Antibody substitutions against a bacterial YdcH family protein

The site on this bacterial YdcH family protein posed a problem of mixed chemistry: its helices carried many acidic side chains, interspersed with basic groups and small nonpolar patches. An antibody Fv had to cover those patches without burying charges that lacked a partner. All structures and binding effects described here came from computation, not experiment.

Target sequence: MDMSAADPVRDELLKNNQEFRELVHQHEEHEKRLSELQHLSFPSDEEQLEETALKRQKLAIKDEIYAMMHHAQAGH

Starting Fv: VH: QVQLVQSGAEVKKPGASVKVSCKAFGYTFTSYYIHWVRQAPGQGLEWVGWIKPDSGNTNYAQKFQGRVTMTRDTSISTAYMELSRLRSDDTAVYYCARLSVPLISRDIWGQGTMVTVSS VL: DIQMTQSPSSVSASVGDRVTIACRASESVVRFLNWYQQRPGKAPQLLIYAASKLASGVPSRFSGSGSGTDFTLTINSLQPEDFATYYCQQNLLDYMTFGGGTKLEIK

Predicted starting complex, target first:
């Protein structure tokens, strides 16, 4: 399942599903914050915990996005 | 619509076990954690653990380690929580919940299952 | 495990009041702190996530603040439907911990 903007299922969900839009937005926010954390040379303990938590959350968000796209493809 | 429907109330004697079911409707069961949270009468919320239905992986609160088992049957979109060696202080409403990490407006809670442990 | 301590355990207030509820974590949870509302006889409902972000449909009179170990839920202009118990909950790690709850009673 591709999350790219070229996927018609994704485009339809972005248009019509507030939950899906929130998931995509949160995925993007997580990616931005992770990029910031991954560029640190000497991250603090707190920053390391944050990175680990964000990675776990990003994976869960990605799974939810794919689940919604698969559900829309299969049964709409 | 998305919902979680739990099995009915149970009355048990100390030392027994109870198994509560939680059936999911309207979403892809295997893509979301199922959490179990209990609440004794007049008390606060207590997290019991979670199960990831696709893998069957679990994580239990330390307090329940060794007494709780969480399972699922993906063919019927149902999660289970079994608590053994029941004591009177296990008397509580047991909730299952789909707690989506970033979109909590999508939190889905079951109606709760009252488990009463008395002699 | 990370322990969450709420204060006060109960508070009485009038419609229109501003109410503040505190939550302290035994270790930093960064901003991975949620607030739940539980009305009598109902399952809990998420109110605030990531310390300060309102869940969908939550009125703007609710706000959350804090990071690290100290967090606050504020209700401005209290309404009758806000009579409930409020719980903080951390999700920094792969387990959850709830605070003991704060019961809000309307005078």
């Amino acid at each position: 399942m591709d999350m790219s903007a070229a996927d018609p299922v994704r485009d339809e969900l972005l248009k019509n599903n507030q939950e899906f839009r929130e998931l995509v937005h949160q995925h993007e926010e997580h990616e931005k914050r992770l990029s910031e954390l991954q560029h640190l040379s000497f991250p603090s303990d707190e920053e390391q915990l944050e990175e680990t938590a964000l990675k776990r959350q990003k994976l869960a968000i990605k799974d939810e996005i794919y689940a919604m796209m698969h559900h829309a493809q299969a049964g709409h | 619509q998305v919902q979680l429907v739990q099995s009915g109330a149970e009355v048990k004697k100390p030392g027994a076990s109870v198994k509560v079911s939680c059936k999911a409707f309207g979403y892809t069961f295997t893509s979301y954690y199922i959490h179990w949270v209990r609440q004794a009468p007049g008390q606060g919320l207590e997290w019991v653990g979670w199960i990831k239905p696709d893998s069957g992986n679990t994580n239990y609160a330390q307090k329940f380690q060794g007494r709780v088992t969480m399972t699922r049957d993906t063919s019927i979109s149902t999660a289970y929580m079994e608590l053994s060696r029941l004591r009177s202080d296990d008397t509580a409403v047991y909730y299952c919940a789909r707690l989506s990490v970033p979109l909590i407006s999508r939190d889905i809670w079951g109606q709760g299952t009252m488990v009463t442990v008395s002699s | 495990d990370i322990q969450m301590t709420q204060s006060p355990s109960s508070v009485s207030a009038s419609v229109g009041d501003r109410v503040t509820i505190a939550c302290r974590a035994s270790e930093s949870v960064v901003r991975f702190l949620n607030w739940y509302q539980q009305r009598p006889g109902k399952a809990p409902q998420l109110l605030i996530y990531a310390a300060s972000k309102l869940a969908s449909g939550v009125p703007s009179r609710f706000s959350g603040s804090g990071s690290g170990t100290d967090f606050t839920l504020t209700i401005n202009s209290l309404q009758p439907e806000d009579f409930a118990t409020y719980y903080c909950q951390q999700n920094l790690l792969d387990y959850m911990t709830f605070g003991g709850g704060t019961k809000l009673e309307i005078k």

Numbering ran sequentially along each chain. Each round was compared with the template, the best design up to that point.

Round 1 changed light-chain N to D at position 91, and predicted binding was about the same. The backbone hydrogen bond to target R56 gave way to marginal contact with R56 and Q57. New packing by heavy-chain V101 and L103 may have compensated. The template stayed unchanged.

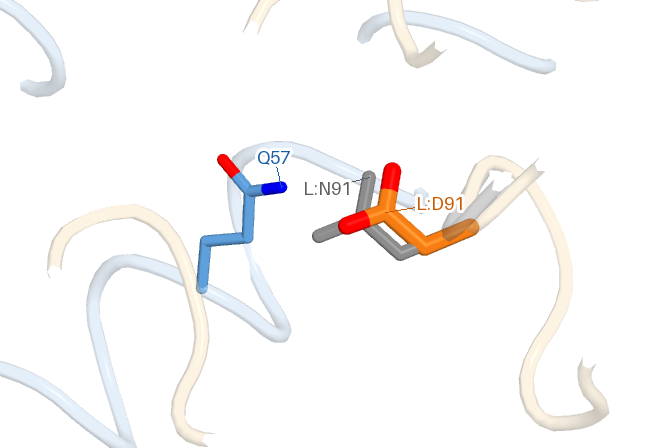
Light-chain N to D at position 91 near target Q57, with the old side chain gray, the new one orange and the target blue. Only one of the repeated predictions is pictured each time, with dashes for its possible hydrogen bonds; some don't hold up in repeat predictions, and the text doesn't count them.

In round 2, heavy-chain S to E at position 100 made little predicted difference and was not kept. Serine had hydrogen-bonded to target E64, whereas glutamate found no lasting partner and the neighboring loop contacts rearranged. That bond appeared dispensable.

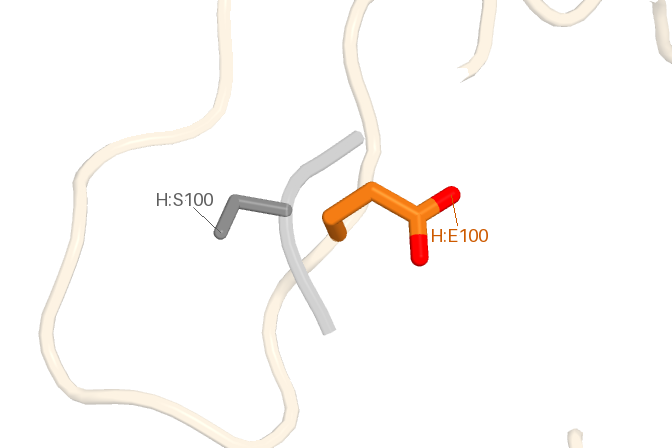
Heavy-chain S to E at position 100, with the old binder overlaid on the new pose.

Round 3 combined light-chain L to E at position 92 with L to I at position 93, and the modelled interface deteriorated sharply. Both leucines had hydrogen-bonded to target R56 through their backbones, and light-chain L92 had rested against target L49. The variant could not be placed reliably, and neither substitution could be blamed alone.

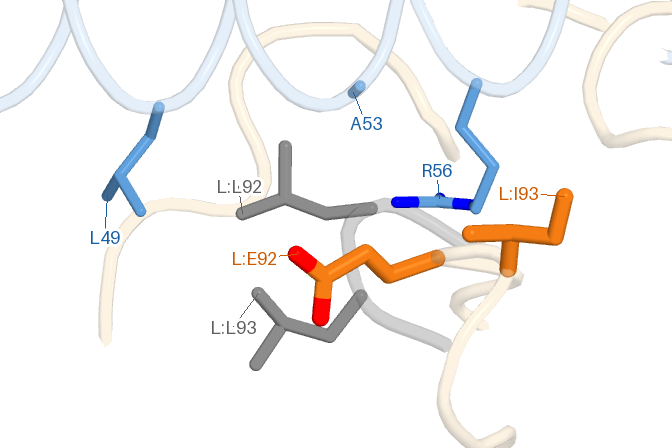
Light-chain L to E at position 92 and L to I at position 93, overlaid on the earlier pose beside target L49, A53 and R56.

Heavy-chain R to L at position 98, in round 4, was predicted to weaken binding. Arginine had only grazed target E19, and the variant's pose was uncertain. Losing a positive charge near an acidic surface was one possible explanation.

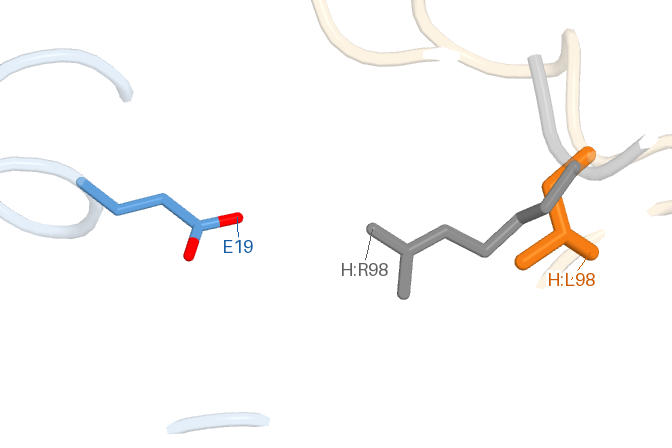
Heavy-chain R to L at position 98 near target E19.

Round 5 changed heavy-chain Y to F at position 32, and the modelled interface improved. Tyrosine had lain against target E64, while phenylalanine met E19, L23 and M68. Removing the hydroxyl probably suited this less polar patch. Heavy-chain T28, S31 and Y33 also gained contacts, although light-chain Y49 lost its hydrogen bond to target Q26. This became the template.

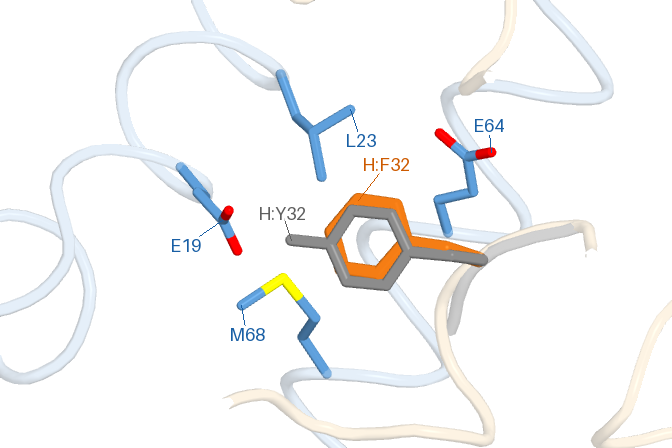
Heavy-chain Y to F at position 32 among target E19, L23, E64 and M68, with the old binder overlaid on the new pose.

In round 6, heavy-chain V to K at position 101 came out far behind in the prediction. Contact moved from target Q57 to A60, and the first heavy-chain loop lost interactions with target L23, M68 and H71. The long, charged side chain may have disturbed how that loop sat.

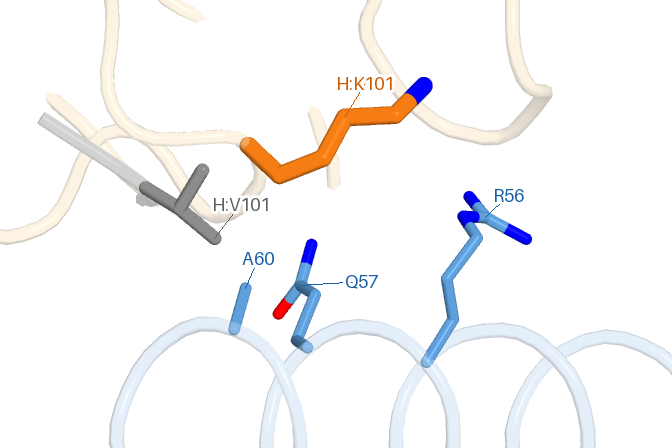
Heavy-chain V to K at position 101 near target R56, Q57 and A60.

Light-chain L to Q at position 93, in round 7, was expected to help and was carried forward. Both residues merely brushed target R56, so local contacts did not explain the gain. Elsewhere, heavy-chain P102 regained packing against target Q26.

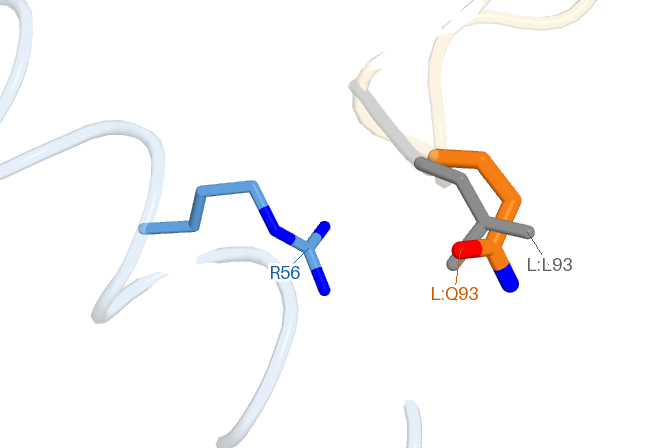
Light-chain L to Q at position 93 beside target R56.

Round 8 changed heavy-chain K to E at position 52, which was predicted to weaken binding greatly. Lysine had just reached target D63, but glutamate held no stable contact, plausibly because the like charges repelled. Light-chain D94 also lost its packing against target R56.

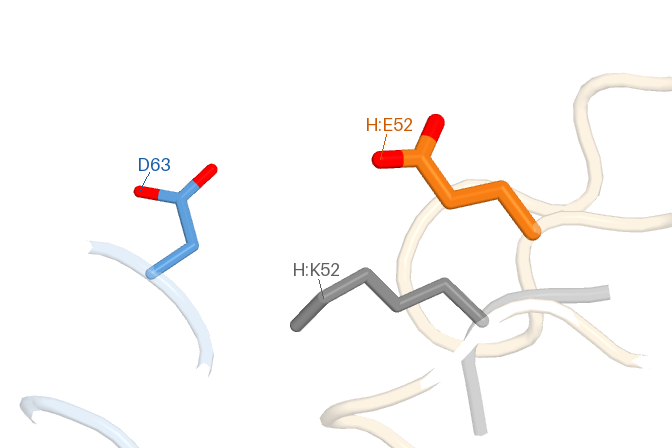
Heavy-chain K to E at position 52 near target D63.

Round 9 paired heavy-chain S to A at position 31 with V to P at position 101, and came out ahead in the prediction. Serine's hydrogen bond to the target M68 backbone disappeared, as did valine's packing against target Q57 and A60. Both replacements made only faint contacts, leaving the gain unexplained and its source unresolved. Both entered the template.

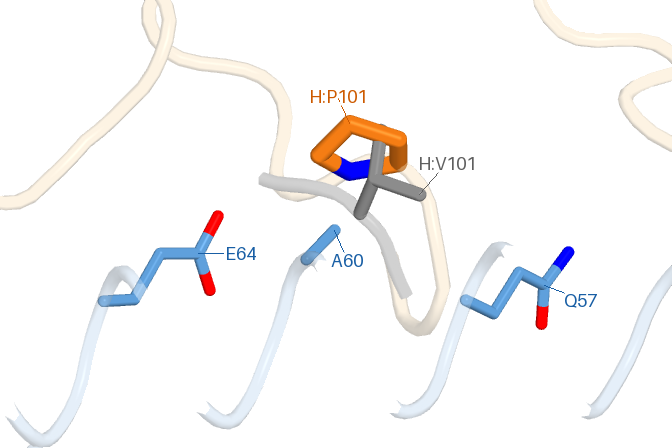
Heavy-chain V to P at position 101 near target Q57, A60 and E64.

In round 10, heavy-chain A to R at position 31 was expected to hurt badly. Unlike the small alanine, arginine formed a salt bridge with target D63 and leaned on Y66. The pose shifted and other salt bridges appeared, but heavy-chain F32 left target L23 and M68, and heavy-chain T28 left target H71. The charge pairs apparently could not replace that packing.

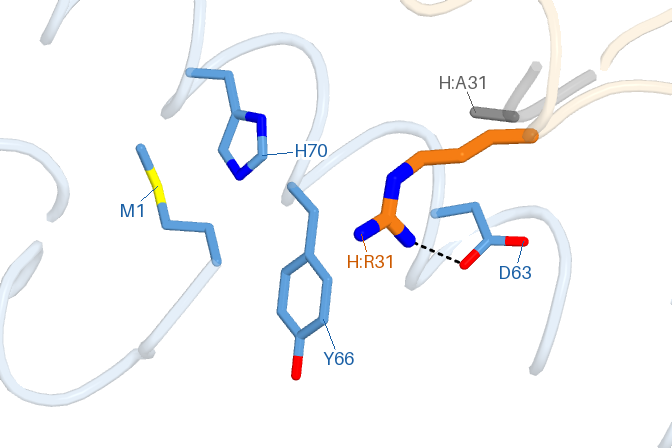
Heavy-chain A to R at position 31 with target M1, D63, Y66 and H70, the old binder overlaid on the new pose.

Round 11 combined heavy-chain D to M at position 54 with light-chain V to H at position 30, and the modelled interface deteriorated severely. Methionine turned a glancing contact with target A67 into packing against A67 and H70, while histidine reached target E46 as well as E50. However, light-chain S28 lost packing against target E46, and light-chain N91 lost its backbone hydrogen bond to target Q57. These exchanges did not clearly explain so large a setback.

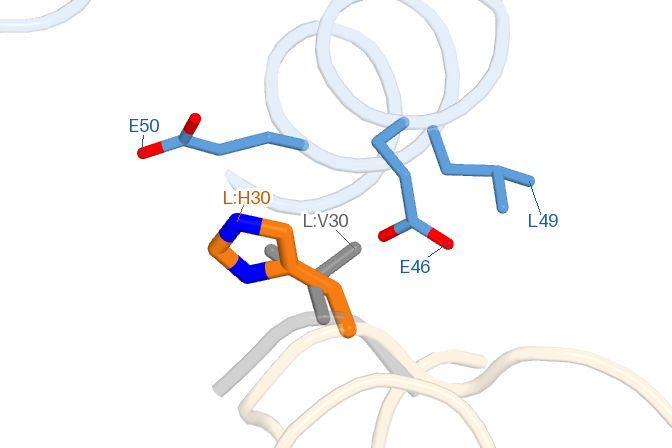
Light-chain V to H at position 30 near target E46, L49 and E50.

Heavy-chain K to F at position 52, in round 12, was predicted to strengthen binding. A salt bridge with target D63 was exchanged for packing across D63, E64 and A67. Heavy-chain A31 and D54 also settled against target A67, although heavy-chain S100 lost its hydrogen bond to target E64. A broad ring against the helix seemed worth more than the charge pair, and this variant became the template.

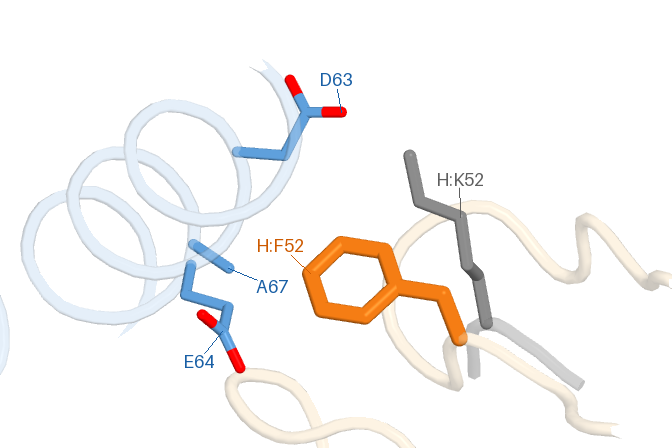
Heavy-chain K to F at position 52 beside target D63, E64 and A67.

Round 13 tried heavy-chain F to I at position 52, which came out behind in the prediction. Isoleucine maintained none of the ring's contacts, and heavy-chain A31 and F32 lost some packing too. Hydrophobicity alone seemed insufficient without the ring's reach and flat shape.

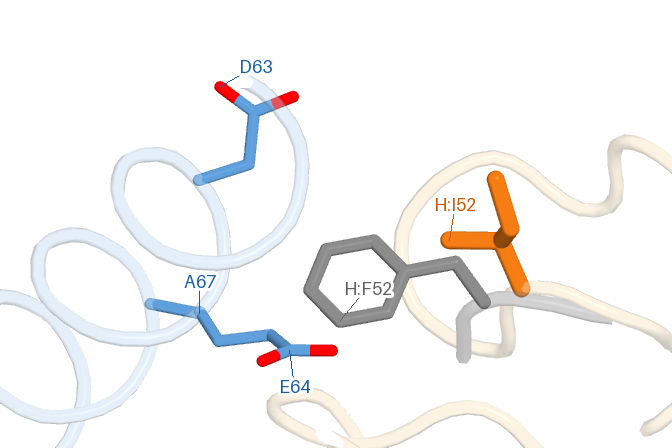
Heavy-chain F to I at position 52 beside target D63, E64 and A67.

In round 14, light-chain V to H at position 30 alone left predicted binding essentially level and was not kept. Histidine retained valine's packing against target E50 and added hydrogen bonds to E46 and E50, perhaps offset by the same light-chain losses as in round 11. This pointed toward heavy-chain M54 as the earlier liability, although the templates differed.

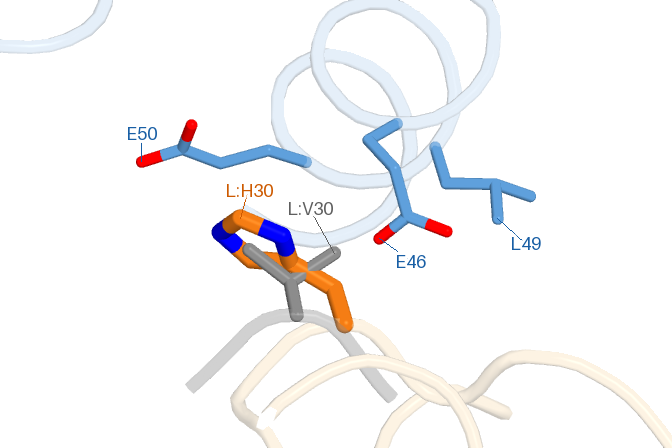
Light-chain V to H at position 30 with target E46, L49 and E50.

Round 15 changed heavy-chain Y to H at position 33, and the modelled interface fared about equally. Tyrosine had covered target A60 and E64, whereas histidine gave up A60 and added hydrogen bonds to E64, apparently an even trade. The template kept tyrosine.

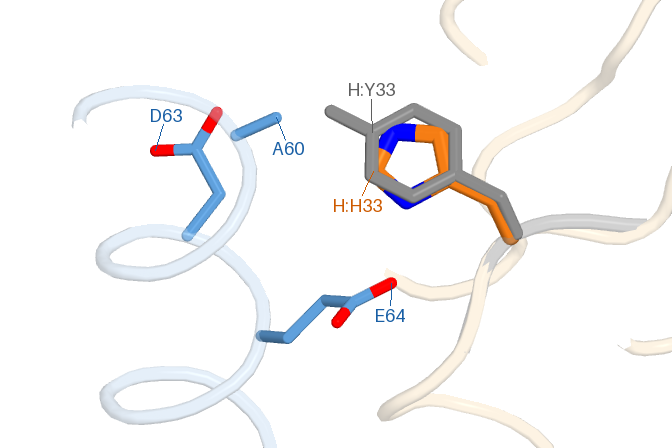
Heavy-chain Y to H at position 33 near target A60, D63 and E64.

Round 16 joined heavy-chain R to L at position 98 with light-chain L to I at position 92, and fell far behind in the prediction. Arginine's salt bridge with target E19 vanished and the Fv adopted a different pose. Light-chain position 92 left target L49 and R56 for a backbone hydrogen bond to N17. Round 4 suggested that losing arginine contributed, but the isoleucine's share was unknown.

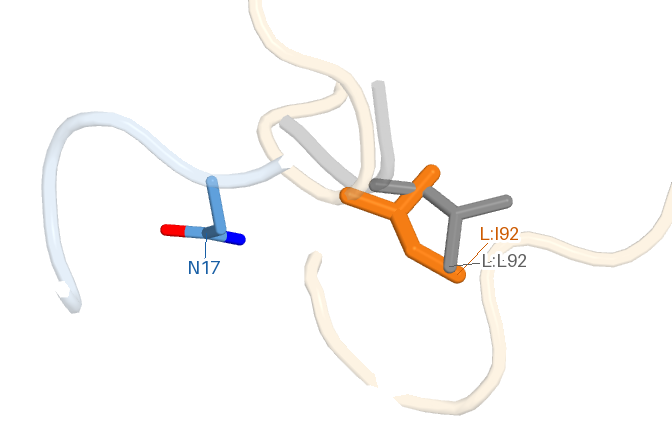
Light-chain L to I at position 92 near target N17, with the old binder overlaid on the new pose.

The best design was the round 12 template, predicted to bind far better than the start. It carried the new heavy-chain residues A31, F32, F52 and P101, plus light-chain Q93.

Final Fv: VH: QVQLVQSGAEVKKPGASVKVSCKAFGYTFTAFYIHWVRQAPGQGLEWVGWIFPDSGNTNYAQKFQGRVTMTRDTSISTAYMELSRLRSDDTAVYYCARLSPPLISRDIWGQGTMVTVSS VL: DIQMTQSPSSVSASVGDRVTIACRASESVVRFLNWYQQRPGKAPQLLIYAASKLASGVPSRFSGSGSGTDFTLTINSLQPEDFATYYCQQNLQDYMTFGGGTKLEIK

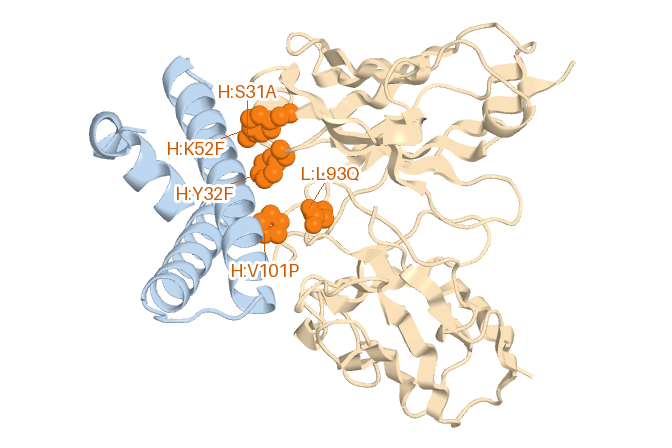
The final complex, with the target pale blue, the binder pale orange and side chains differing from the start as orange spheres.

Overall, the predictions favored aromatic packing along the helices: heavy-chain F32 against target E19, L23 and M68, heavy-chain F52 across target D63, E64 and A67, and the unvaried light-chain F32 around target A53 and L54. They also favored keeping heavy-chain R98 opposite target E19, light-chain L92 against target L49, and the backbones of light-chain L92 and Q93 bonded to target R56. Compact alanine and proline were preferred as a pair at heavy-chain positions 31 and 101, while histidine was tolerated at heavy-chain position 33 and light-chain position 30.

On the heavy chain, the predictions disfavored long basic residues at positions 31 and 101, glutamate or isoleucine at 52, leucine at 98 and possibly methionine at 54. Despite the acidic surface, extra salt bridges and hydrogen bonds brought no predicted gain when existing packing was lost along the way.